# Design review: an antibody Fv against a Xanthomonadaceae DNA-binding protein

The target was a DNA-binding protein from Xanthomonadaceae, or possibly one domain of it: MQQPAPGLDLNRKVRAAFIAQGTTLKGWCRDNDIRFSNARECLIGSRNGPKSQALRARIIKASGMRAAA

The starting Fv, numbered sequentially along each chain, was: VH: QVQLVQSGAEVKKPGSSVKVSCKASGGTSSIRIISWVRQAPGQGLEWMGWITLYNGKTNYAQKFQGRVIITADESSNTAYMELNSLKSEDTAVYYCAKNSLYDYSGGEFDVVFALDIWGQGTMVTVSS VL: DIVLTQTPLSLPVSLGDQASISCRSSQSDDYFEDDDNLHWYLQKPGQSPKLLIYKVSNRASGVPDRFSGSGSGTDFTLKISRVEAEDLGVYFCSQPGRYFRTTFGAGTKLELK

A model of the two together, with the target as the first chain:
């Protein structure tokens, strides 16, 4: 299974996936004590260190978005 | 084009319950979230709650918490709203409505949480 | 939860008049990534409500351009440049809050003098 590449497309798909579950990325971040700017930067790829990669994976999983096959 | 078709009018006694159905039909089913909104005669609109058809998660207005149960059957694209312990003040038209996601530019979502398709309404009358 | 205050509650007009309806939100909640998720609905007599304007200023499909919306933050306005008979009815503003908990304004009845 290939991890989704960071970028604007991933950010939009993750945001849509949260909406489909009745929440938002920003709302999920608030509930999990994550700064929204950090979440956005890791999804877009402007931050891509080990902590950002871990956060990105956590966010994708929480969103229910499936990786491309 | 999506249509939301609701079950027929009901007359109920105080203390009883009512369950209204809302079936989505037509078009491609991209419906993810159904809201329930009621309107007492001559009054405004009152949001009751929503359900996501994706996983059955709900959220209820505080006024109805403990009295309303919203459920869904994803296989039939049908949502249900049950209101318990009816009082005369619950006499109203009950609407289901679809929440929307708009696609503006070739697969991009602009997130809009608006009620873009409404059912025809179900009159529920609570009287002795 | 958000409280939406509409003014006026009743707006008597003559056909051809301009009309302006105000909606004030109790808070500027930025739960959404895109701010200003404020919508307008029109309910004509005997009908279900219909979406008129979404996200402040975007007309829904089939809505004539005599309808326009504006505003930001907590203050929003719906304007009708020339009222026609088909525009009569009750206008509601609406805004989703945290966890999509939705609020409606009390409504503004647009009616003939």
């Amino acid at each position: 299974m290939q991890q989704p590449a960071p970028g604007l497309d991933l950010n939009r798909k993750v945001r849509a996936a949260f909406i489909a579950q009745g929440t938002t990325l920003k709302g999920w971040c608030r509930d999990n004590d994550i700064r929204f700017s950090n979440a956005r930067e890791c999804l877009i790829g402007s931050r891509n260190g080990p902590k950002s990669q871990a956060l990105r994976a956590r966010i994708i999983k929480a969103s229910g978005m499936r990786a491309a096959a | 084009q999506v249509q939301l078709v609701q079950s027929g009018a009901e007359v109920k006694k105080p203390g009883s319950s009512v369950k209204v159905s809302c079936k989505a039909s037509g078009g491609t089913s991209s419906i993810r979230i159904i809201s329930w909104v009621r309107q007492a005669p001559g009054q405004g609109l009152e949001w009751m709650g929503w359900i996501t058809l994706y996983n059955g998660k709900t959220n209820y207005a505080q006024k109805f918490q403990g009295r309303v149960i919203i459920t869904a059957d994803e296989s039939s694209n049908t949502a249900y709203m049950e209101l318990n312990s009816l009082k005369s003040e619950d006499t109203a038209v009950y609407y289901c409505a679809k929440n929307s996601l708009y696609d503006y530019s070739g697969g991009e979502f602009d997130v809009v949480f608006a009620l873009d398709i409404w059912g025809q309404g179900t009159m529920v009358t609570v009287s002795s | 939860d958000i409280v939406l205050t509409q003014t006026p509650l009743s707006l008597p007009v003559s056909l051809g008049d301009q009309a302006s309806i105000s909606c004030r939100s109790s808070q500027s909640d930025d739960y959404f990534e895109d701010d200003d998720n404020l919508h307008w609905y029109l309910q004509k007599p005997g009908q279900s409500p219909k979406l008129l304007i979404y996200k402040v200023s975007n007309r829904a499909s089939g809505v004539p351009d005599r309808f326009s919306g504006s505003g930001s933050g907590t203050d929003f306005t719906l304007k009708i440049s020339r009222v026609e008979a088909e525009d009569l009815g009750v206008y509601f503003c609406s805004q989703p809050g945290r966890y999509f908990r939705t609020t409606f304004g009390a409504g503004t009845k647009l009616e003939l003098k």

Every structure and binding outcome here is a prediction from a modelled interface, not a measurement.

## VL Phe32 to Tyr

VL Phe32 to Tyr was predicted to make the Fv bind the target no differently. Both rings lay against target Thr24, and the tyrosine mutant added a backbone hydrogen bond to target Lys26. The shared ring probably mattered more than the extra hydroxyl. The starting design remained the incumbent.

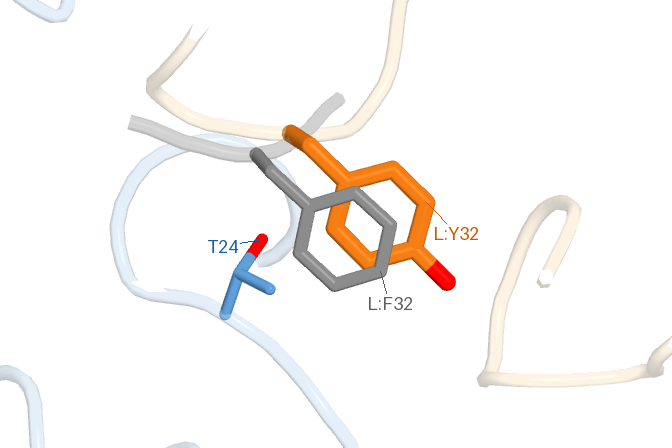
VL Phe32 to Tyr beside target Thr24, with the old side chain gray, the new one orange and the target blue. Throughout, dashed lines are the polar contacts of just the one model drawn; a bond that most other predictions lack is treated as absent in the text.

## VH Lys57 to Arg, VL Phe32 to Leu and VL Phe100 to Asp

Set against the incumbent, the mutant combining VH Lys57 to Arg, VL Phe32 to Leu and VL Phe100 to Asp was inferior in predicted binding and was dropped. It could not be placed reliably. Previously, VH Lys57 had grazed target Gln21, VL Phe32 had met target Thr24, and VL Phe100 had covered target Ile19, Gly22, Thr23 and Thr24. A carboxylate on that uncharged patch was a plausible cost, but no mutation was isolated.

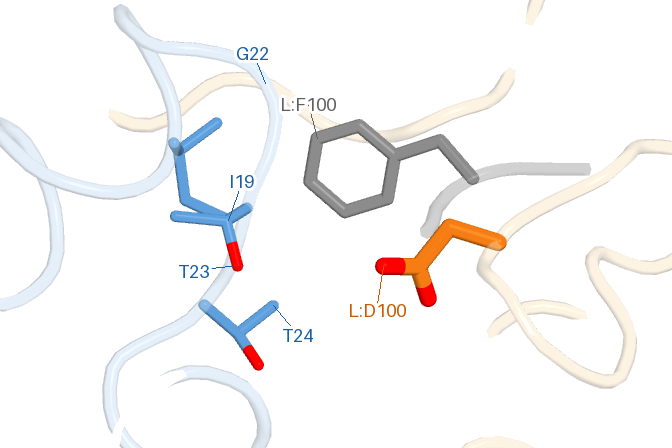
VL Phe100 to Asp, laid onto the earlier pose, with target Ile19, Gly22, Thr23 and Thr24.

## VH Arg32 to Asn

The predicted outcome of VH Arg32 to Asn was no change in binding, so arginine stayed. This CDR-H1 residue had only brushed target Ala20, and asparagine made no lasting contact. New packing elsewhere, of VH Thr52, Tyr104 and Phe109 against target Ala20, Arg12 and Arg15 respectively, brought no evident benefit.

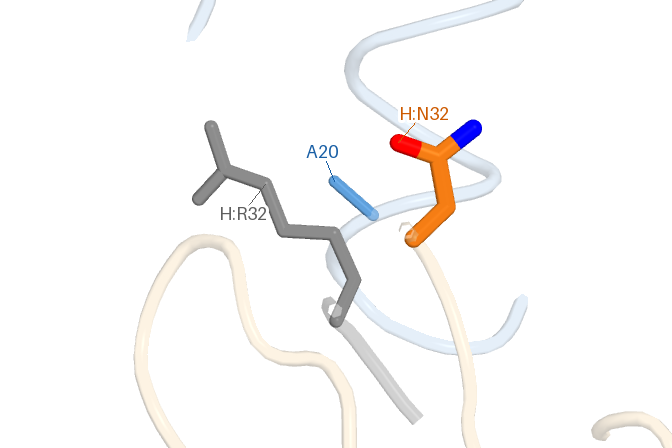
VH Arg32 to Asn beside target Ala20.

## VH Leu101 to Met

VH Leu101 to Met left the Fv binding about as well in the model. Leucine, in CDR-H3, had scarcely reached target Ile19, whereas the more flexible methionine settled against it. The pairing was suitably nonpolar but apparently added little, and the incumbent stood.

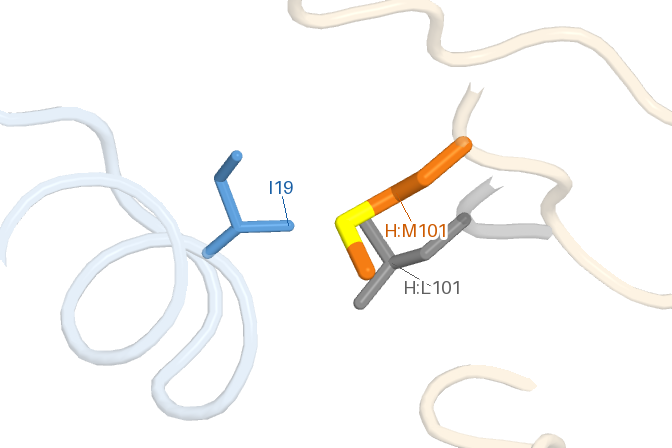
VH Leu101 to Met beside target Ile19.

## VL Asp34 to Glu

The VL Asp34 to Glu mutant was indistinguishable from the incumbent in predicted binding and was not kept. An extra methylene turned a marginal CDR-L1 contact with target Arg15 into a salt bridge. VL Glu33 already paired with that arginine, which may have limited the value of a second acid.

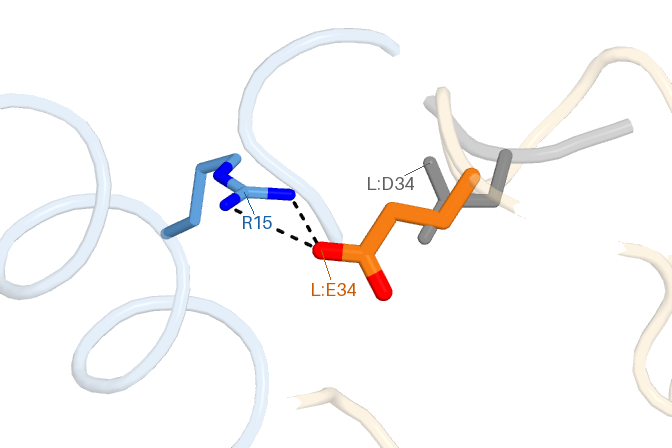
VL Asp34 to Glu beside target Arg15.

## VL Arg98 to Asn

For VL Arg98 to Asn, the computed result was no change in engagement. The CDR-L3 arginine had sat near the like charge of target Arg30, which neutral asparagine only skimmed. Any repulsion was therefore probably mild or offset, and arginine was retained.

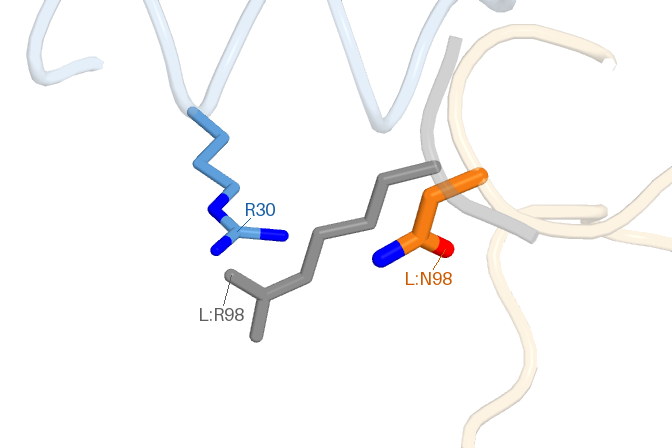
VL Arg98 to Asn beside target Arg30.

## VH Thr52 to Gln, Asn55 to Thr and Lys57 to His

Together, VH Thr52 to Gln, Asn55 to Thr and Lys57 to His were predicted to make the Fv bind worse, and were discarded. In the incumbent's CDR-H2, Thr52 hydrogen-bonded to the backbone of target Ala20, VH Asn55 had no steady partner, and VH Lys57 brushed target Gln21. The mutant gave no trustworthy pose. Glutamine may have been too long for a site so near the target backbone, though either other mutation could have been responsible.

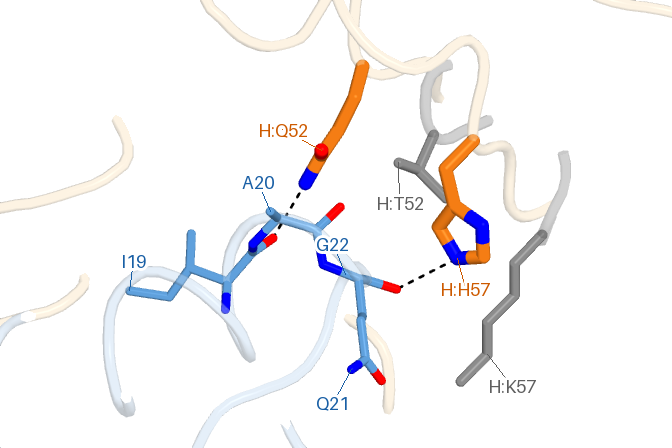
VH Thr52 to Gln and Lys57 to His, with target Ile19, Ala20, Gln21 and Gly22.

## VL Tyr99 to Val

Compared with the incumbent, the VL Tyr99 to Val mutant had inferior predicted binding and was rejected. Tyrosine had rested on target Asp31 and hydrogen-bonded to it, while the valine complex was too uncertain to assign contacts. Losing those interactions was one possible cause; another was that a β-branched, nonpolar residue suited CDR-L3 poorly.

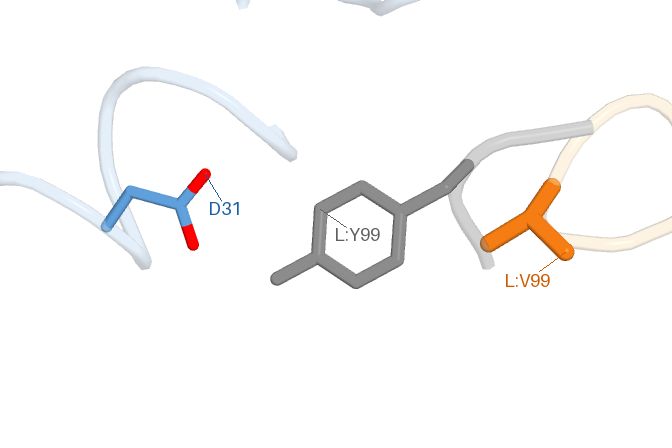
VL Tyr99 to Val beside target Asp31.

## VH Leu101 to Trp

The modelled outcome of VH Leu101 to Trp was no change in binding. Leucine's faint contact with target Ile19 gave way to an indole with no consistent partner. As with methionine, the position seemed to tolerate another hydrophobic residue without rewarding it, and leucine stayed.

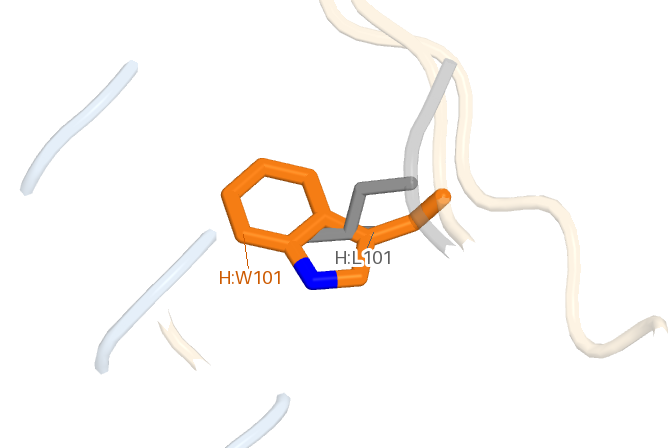
VH Leu101 to Trp, with the old binder laid onto the new pose and no target residue near enough to draw.

## VH Glu108 to Lys

VH Glu108 to Lys was predicted to make the Fv bind better, and this mutant became the incumbent. The CDR-H3 glutamate had formed a salt bridge with target Arg12, whereas lysine held no steady contact. Meanwhile VH Tyr104 gained packing against target Arg12, and VH Phe109 against target Arg15. Releasing the bridge may have let the loop settle differently. However, both contacts had also appeared with VH Arg32 to Asn to no advantage, so they did not fully explain the gain.

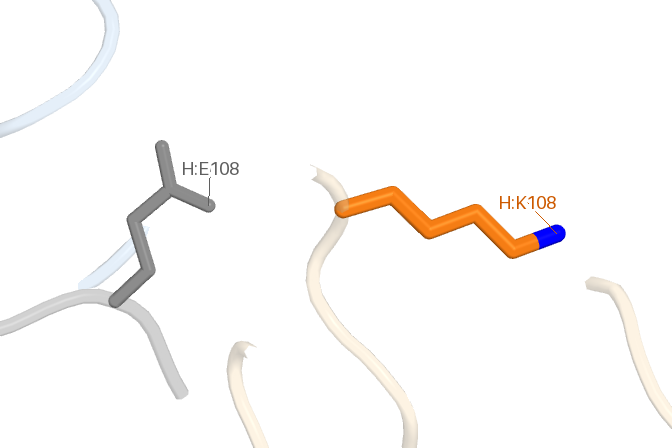
VH Glu108 to Lys, with the old binder laid onto the new pose and no target residue near enough to draw.

## VH Tyr104 to Ser

Against the new incumbent, the VH Tyr104 to Ser mutant was indistinguishable in computed binding and was not adopted. Serine gave up the ring's contact with target Arg12, but VH Gly107 gained a backbone hydrogen bond to that arginine. Either one interaction replaced the other or the ring had contributed little.

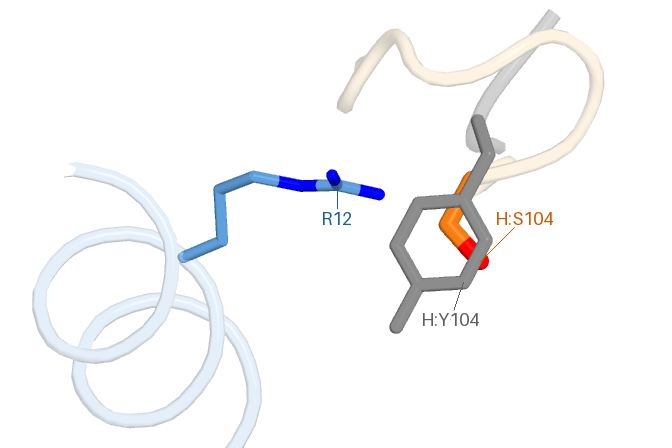
VH Tyr104 to Ser near target Arg12, with the old binder laid onto the new pose.

## VL Asp34 to Tyr

VL Asp34 to Tyr brought no change in predicted engagement, and aspartate stayed. Its slight contact with target Arg15 disappeared, and tyrosine found no stable partner. Elsewhere, VH Tyr54 gained packing with target Ala20 while VH Thr52 lost it with target Gln21. Taken with the glutamate result, this suggested a permissive position.

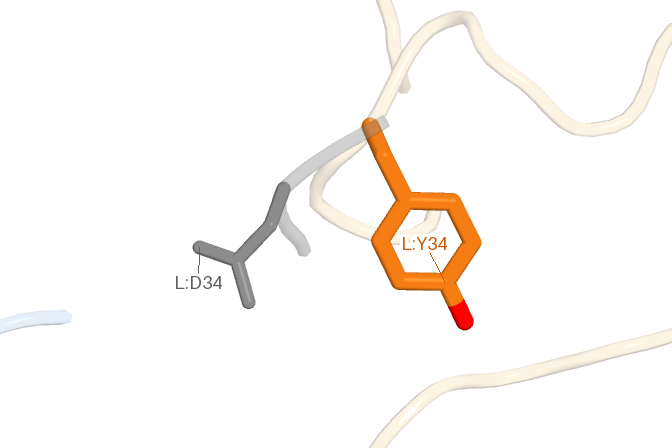
VL Asp34 to Tyr, with the old binder laid onto the new pose and no target residue near enough to draw.

## VH Phe109 to Trp

VH Phe109 to Trp made the Fv bind worse in the model and was dropped. Phenylalanine had lain along a target helix, touching its Arg12, Arg15, Ala16 and Ile19, and no dependable pose emerged for tryptophan. The larger indole may have overfilled the space that the small alanine left among longer side chains.

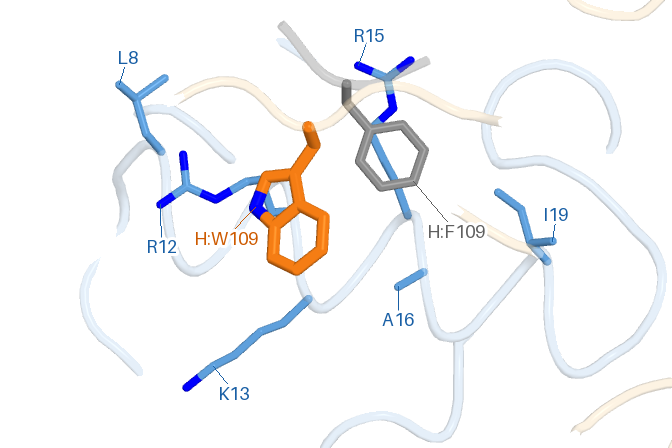
VH Phe109 to Trp, laid onto the earlier pose, with target residues including Arg12, Arg15, Ala16 and Ile19.

## VL Phe100 to Val

The VL Phe100 to Val mutant fell below the incumbent in predicted binding and was set aside. Valine kept none of the ring's contacts with target Ile19, Gly22, Thr23 and Thr24, probably because it was too short. VH Phe113 picked up target Ile19, but VH Tyr102 and Tyr104 came away from target Ala16 and Arg12 respectively.

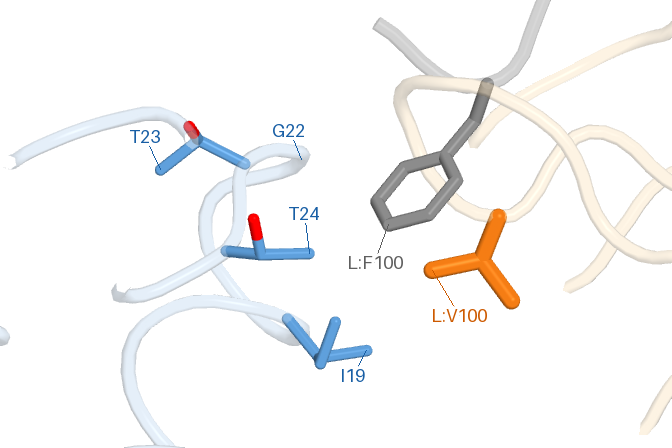
VL Phe100 to Val with target Ile19, Gly22, Thr23 and Thr24.

## VH Arg32 to Tyr

The predicted outcome of VH Arg32 to Tyr was an improvement in binding, and it joined VH Lys108 in the incumbent. Where arginine had grazed target Ala20, tyrosine packed against it, as did VH Tyr54, although VL Tyr31 lost its packing with target Thr24. A flat ring plausibly covered the alanine methyl better than a flexible, charged chain.

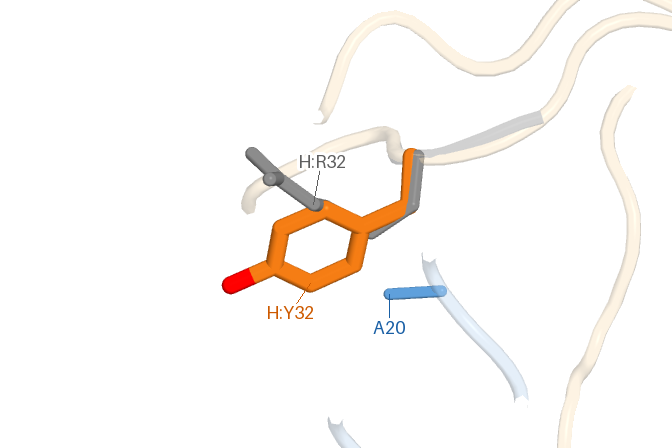
VH Arg32 to Tyr beside target Ala20.

## VH Tyr32 to Leu

VH Tyr32 to Leu was predicted to make the Fv bind far worse, so tyrosine stayed. Leucine lost hold of target Ala20, and although VH Thr52 gained packing there, VH Tyr54 lost its own with target Gln21. Hydrophobicity alone seemed insufficient: of the four residues seen at this position, only the aromatic one packed steadily against the alanine.

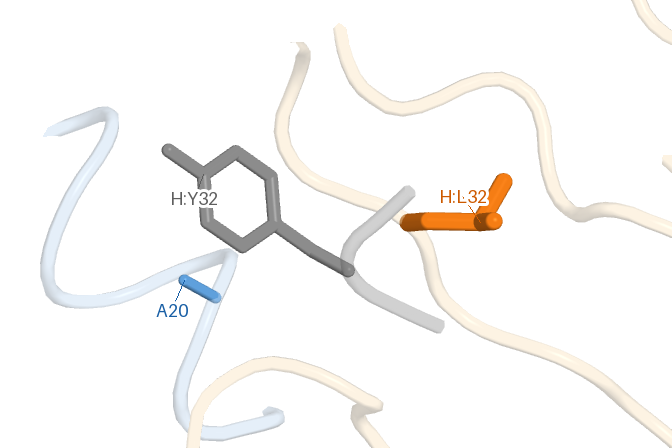
VH Tyr32 to Leu beside target Ala20.

## VH Thr52 to Val, VL Tyr99 to Glu and VL Phe100 to Leu

The mutant combining VH Thr52 to Val, VL Tyr99 to Glu and VL Phe100 to Leu was far superior to the incumbent in predicted binding and replaced it. VH Val52 still lay against target Gln21 but, lacking a hydroxyl, lost the hydrogen bond to the target Ala20 backbone. VL Glu99 gave up the bond to target Asp31 and found no steady partner. VL Leu100 kept target Ile19, Gly22 and Thr24 while releasing Thr23.

The pose also shifted. VH Asn55 and Lys57 gained hydrogen bonds to the backbone of target Gln21 and Gly22 respectively, with the lysine also resting on that glycine. VH Tyr54 lost its packing with target Ala20 and its bond to the target Gly64 backbone, and VH Tyr102 left target Ala16. The gain may have come from this reseating of CDR-H2, but no single mutation could be credited.

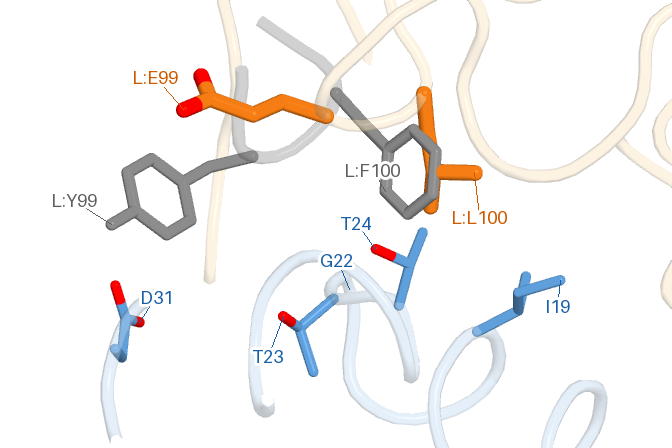
VL Phe100 to Leu and Tyr99 to Glu, with target Ile19, Gly22, Thr23, Thr24 and Asp31.

## VH Phe109 to Leu, VH Val111 to Pro and VL Asp35 to Glu

The computed outcome of VH Phe109 to Leu, VH Val111 to Pro and VL Asp35 to Glu was a loss in binding, and the incumbent stood. Of target Arg12, Lys13 and Ala16, VH Leu109 retained only Lys13. VH Pro111 preserved valine's contacts with target Arg12 and Arg15, and VL Glu35 formed a salt bridge with target Arg15 that aspartate had lacked.

VL Asp30 and Glu33 also gained bridges to target Lys26 and Arg40 respectively, and VL Leu100 reached target Thr23. Against that, the hydrogen bonds from VH Asn55 to target Gln21 and from VL Tyr31 to target Lys26 disappeared, as did VL Glu33's packing with target Thr24. The added charge pairs apparently did not repay these losses, though the mutations were not separated.

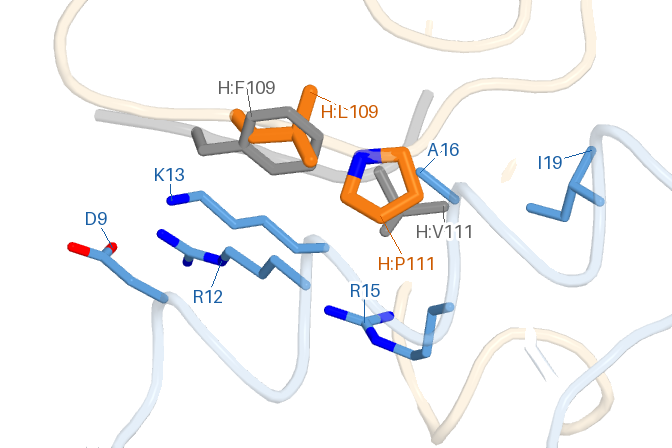
VH Phe109 to Leu and Val111 to Pro, with target residues including Arg12, Lys13, Arg15 and Ala16.

## The final design and what the target wanted

The best design carried VH Arg32 to Tyr, Thr52 to Val and Glu108 to Lys, with VL Tyr99 to Glu and Phe100 to Leu. It had a confidently modelled interface and was predicted to bind far better than the start.

Its sequence was: VH: QVQLVQSGAEVKKPGSSVKVSCKASGGTSSIYIISWVRQAPGQGLEWMGWIVLYNGKTNYAQKFQGRVIITADESSNTAYMELNSLKSEDTAVYYCAKNSLYDYSGGKFDVVFALDIWGQGTMVTVSS VL: DIVLTQTPLSLPVSLGDQASISCRSSQSDDYFEDDDNLHWYLQKPGQSPKLLIYKVSNRASGVPDRFSGSGSGTDFTLKISRVEAEDLGVYFCSQPGRELRTTFGAGTKLELK

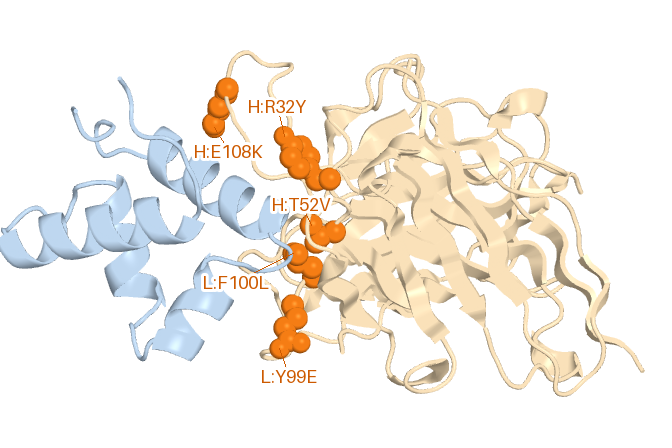
The whole final complex, with the target pale blue, the binder pale orange and side chains that differ from the start as orange spheres.

The predictions favored close, largely nonpolar coverage of the target helix from Arg12 to Gln21 and the loop after it. That meant tyrosine at VH 32 over target Ala20, phenylalanine at VH 109 over target Ala16, and leucine or phenylalanine at VL 100 across target Ile19, Gly22 and Thr24. VH Ile33, Leu101 and Phe113 also gathered around target Ile19. At target Gln21 and Gly22, VH Trp50 and Val52 supplied packing, while VH Asn55 and Lys57 bonded to the target backbone. VL Glu33, never mutated, paired with target Arg15 and bonded to the backbone of target Leu25 and Lys26.

The predictions disfavored leucine at VH 32, tryptophan at VH 109 and valine at VL 99 or 100. Aspartate at VL 100, glutamine at VH 52 and leucine at VH 109 were suspect only as parts of combinations. VH 101 and VL 34 tolerated change without reward. Extra salt bridges never accompanied a predicted gain, and the best design left VH Lys108 near target Arg12 and VL Arg98 near target Arg30. On this basic surface, the models appeared to favor side-chain fit and backbone hydrogen bonds over added acids.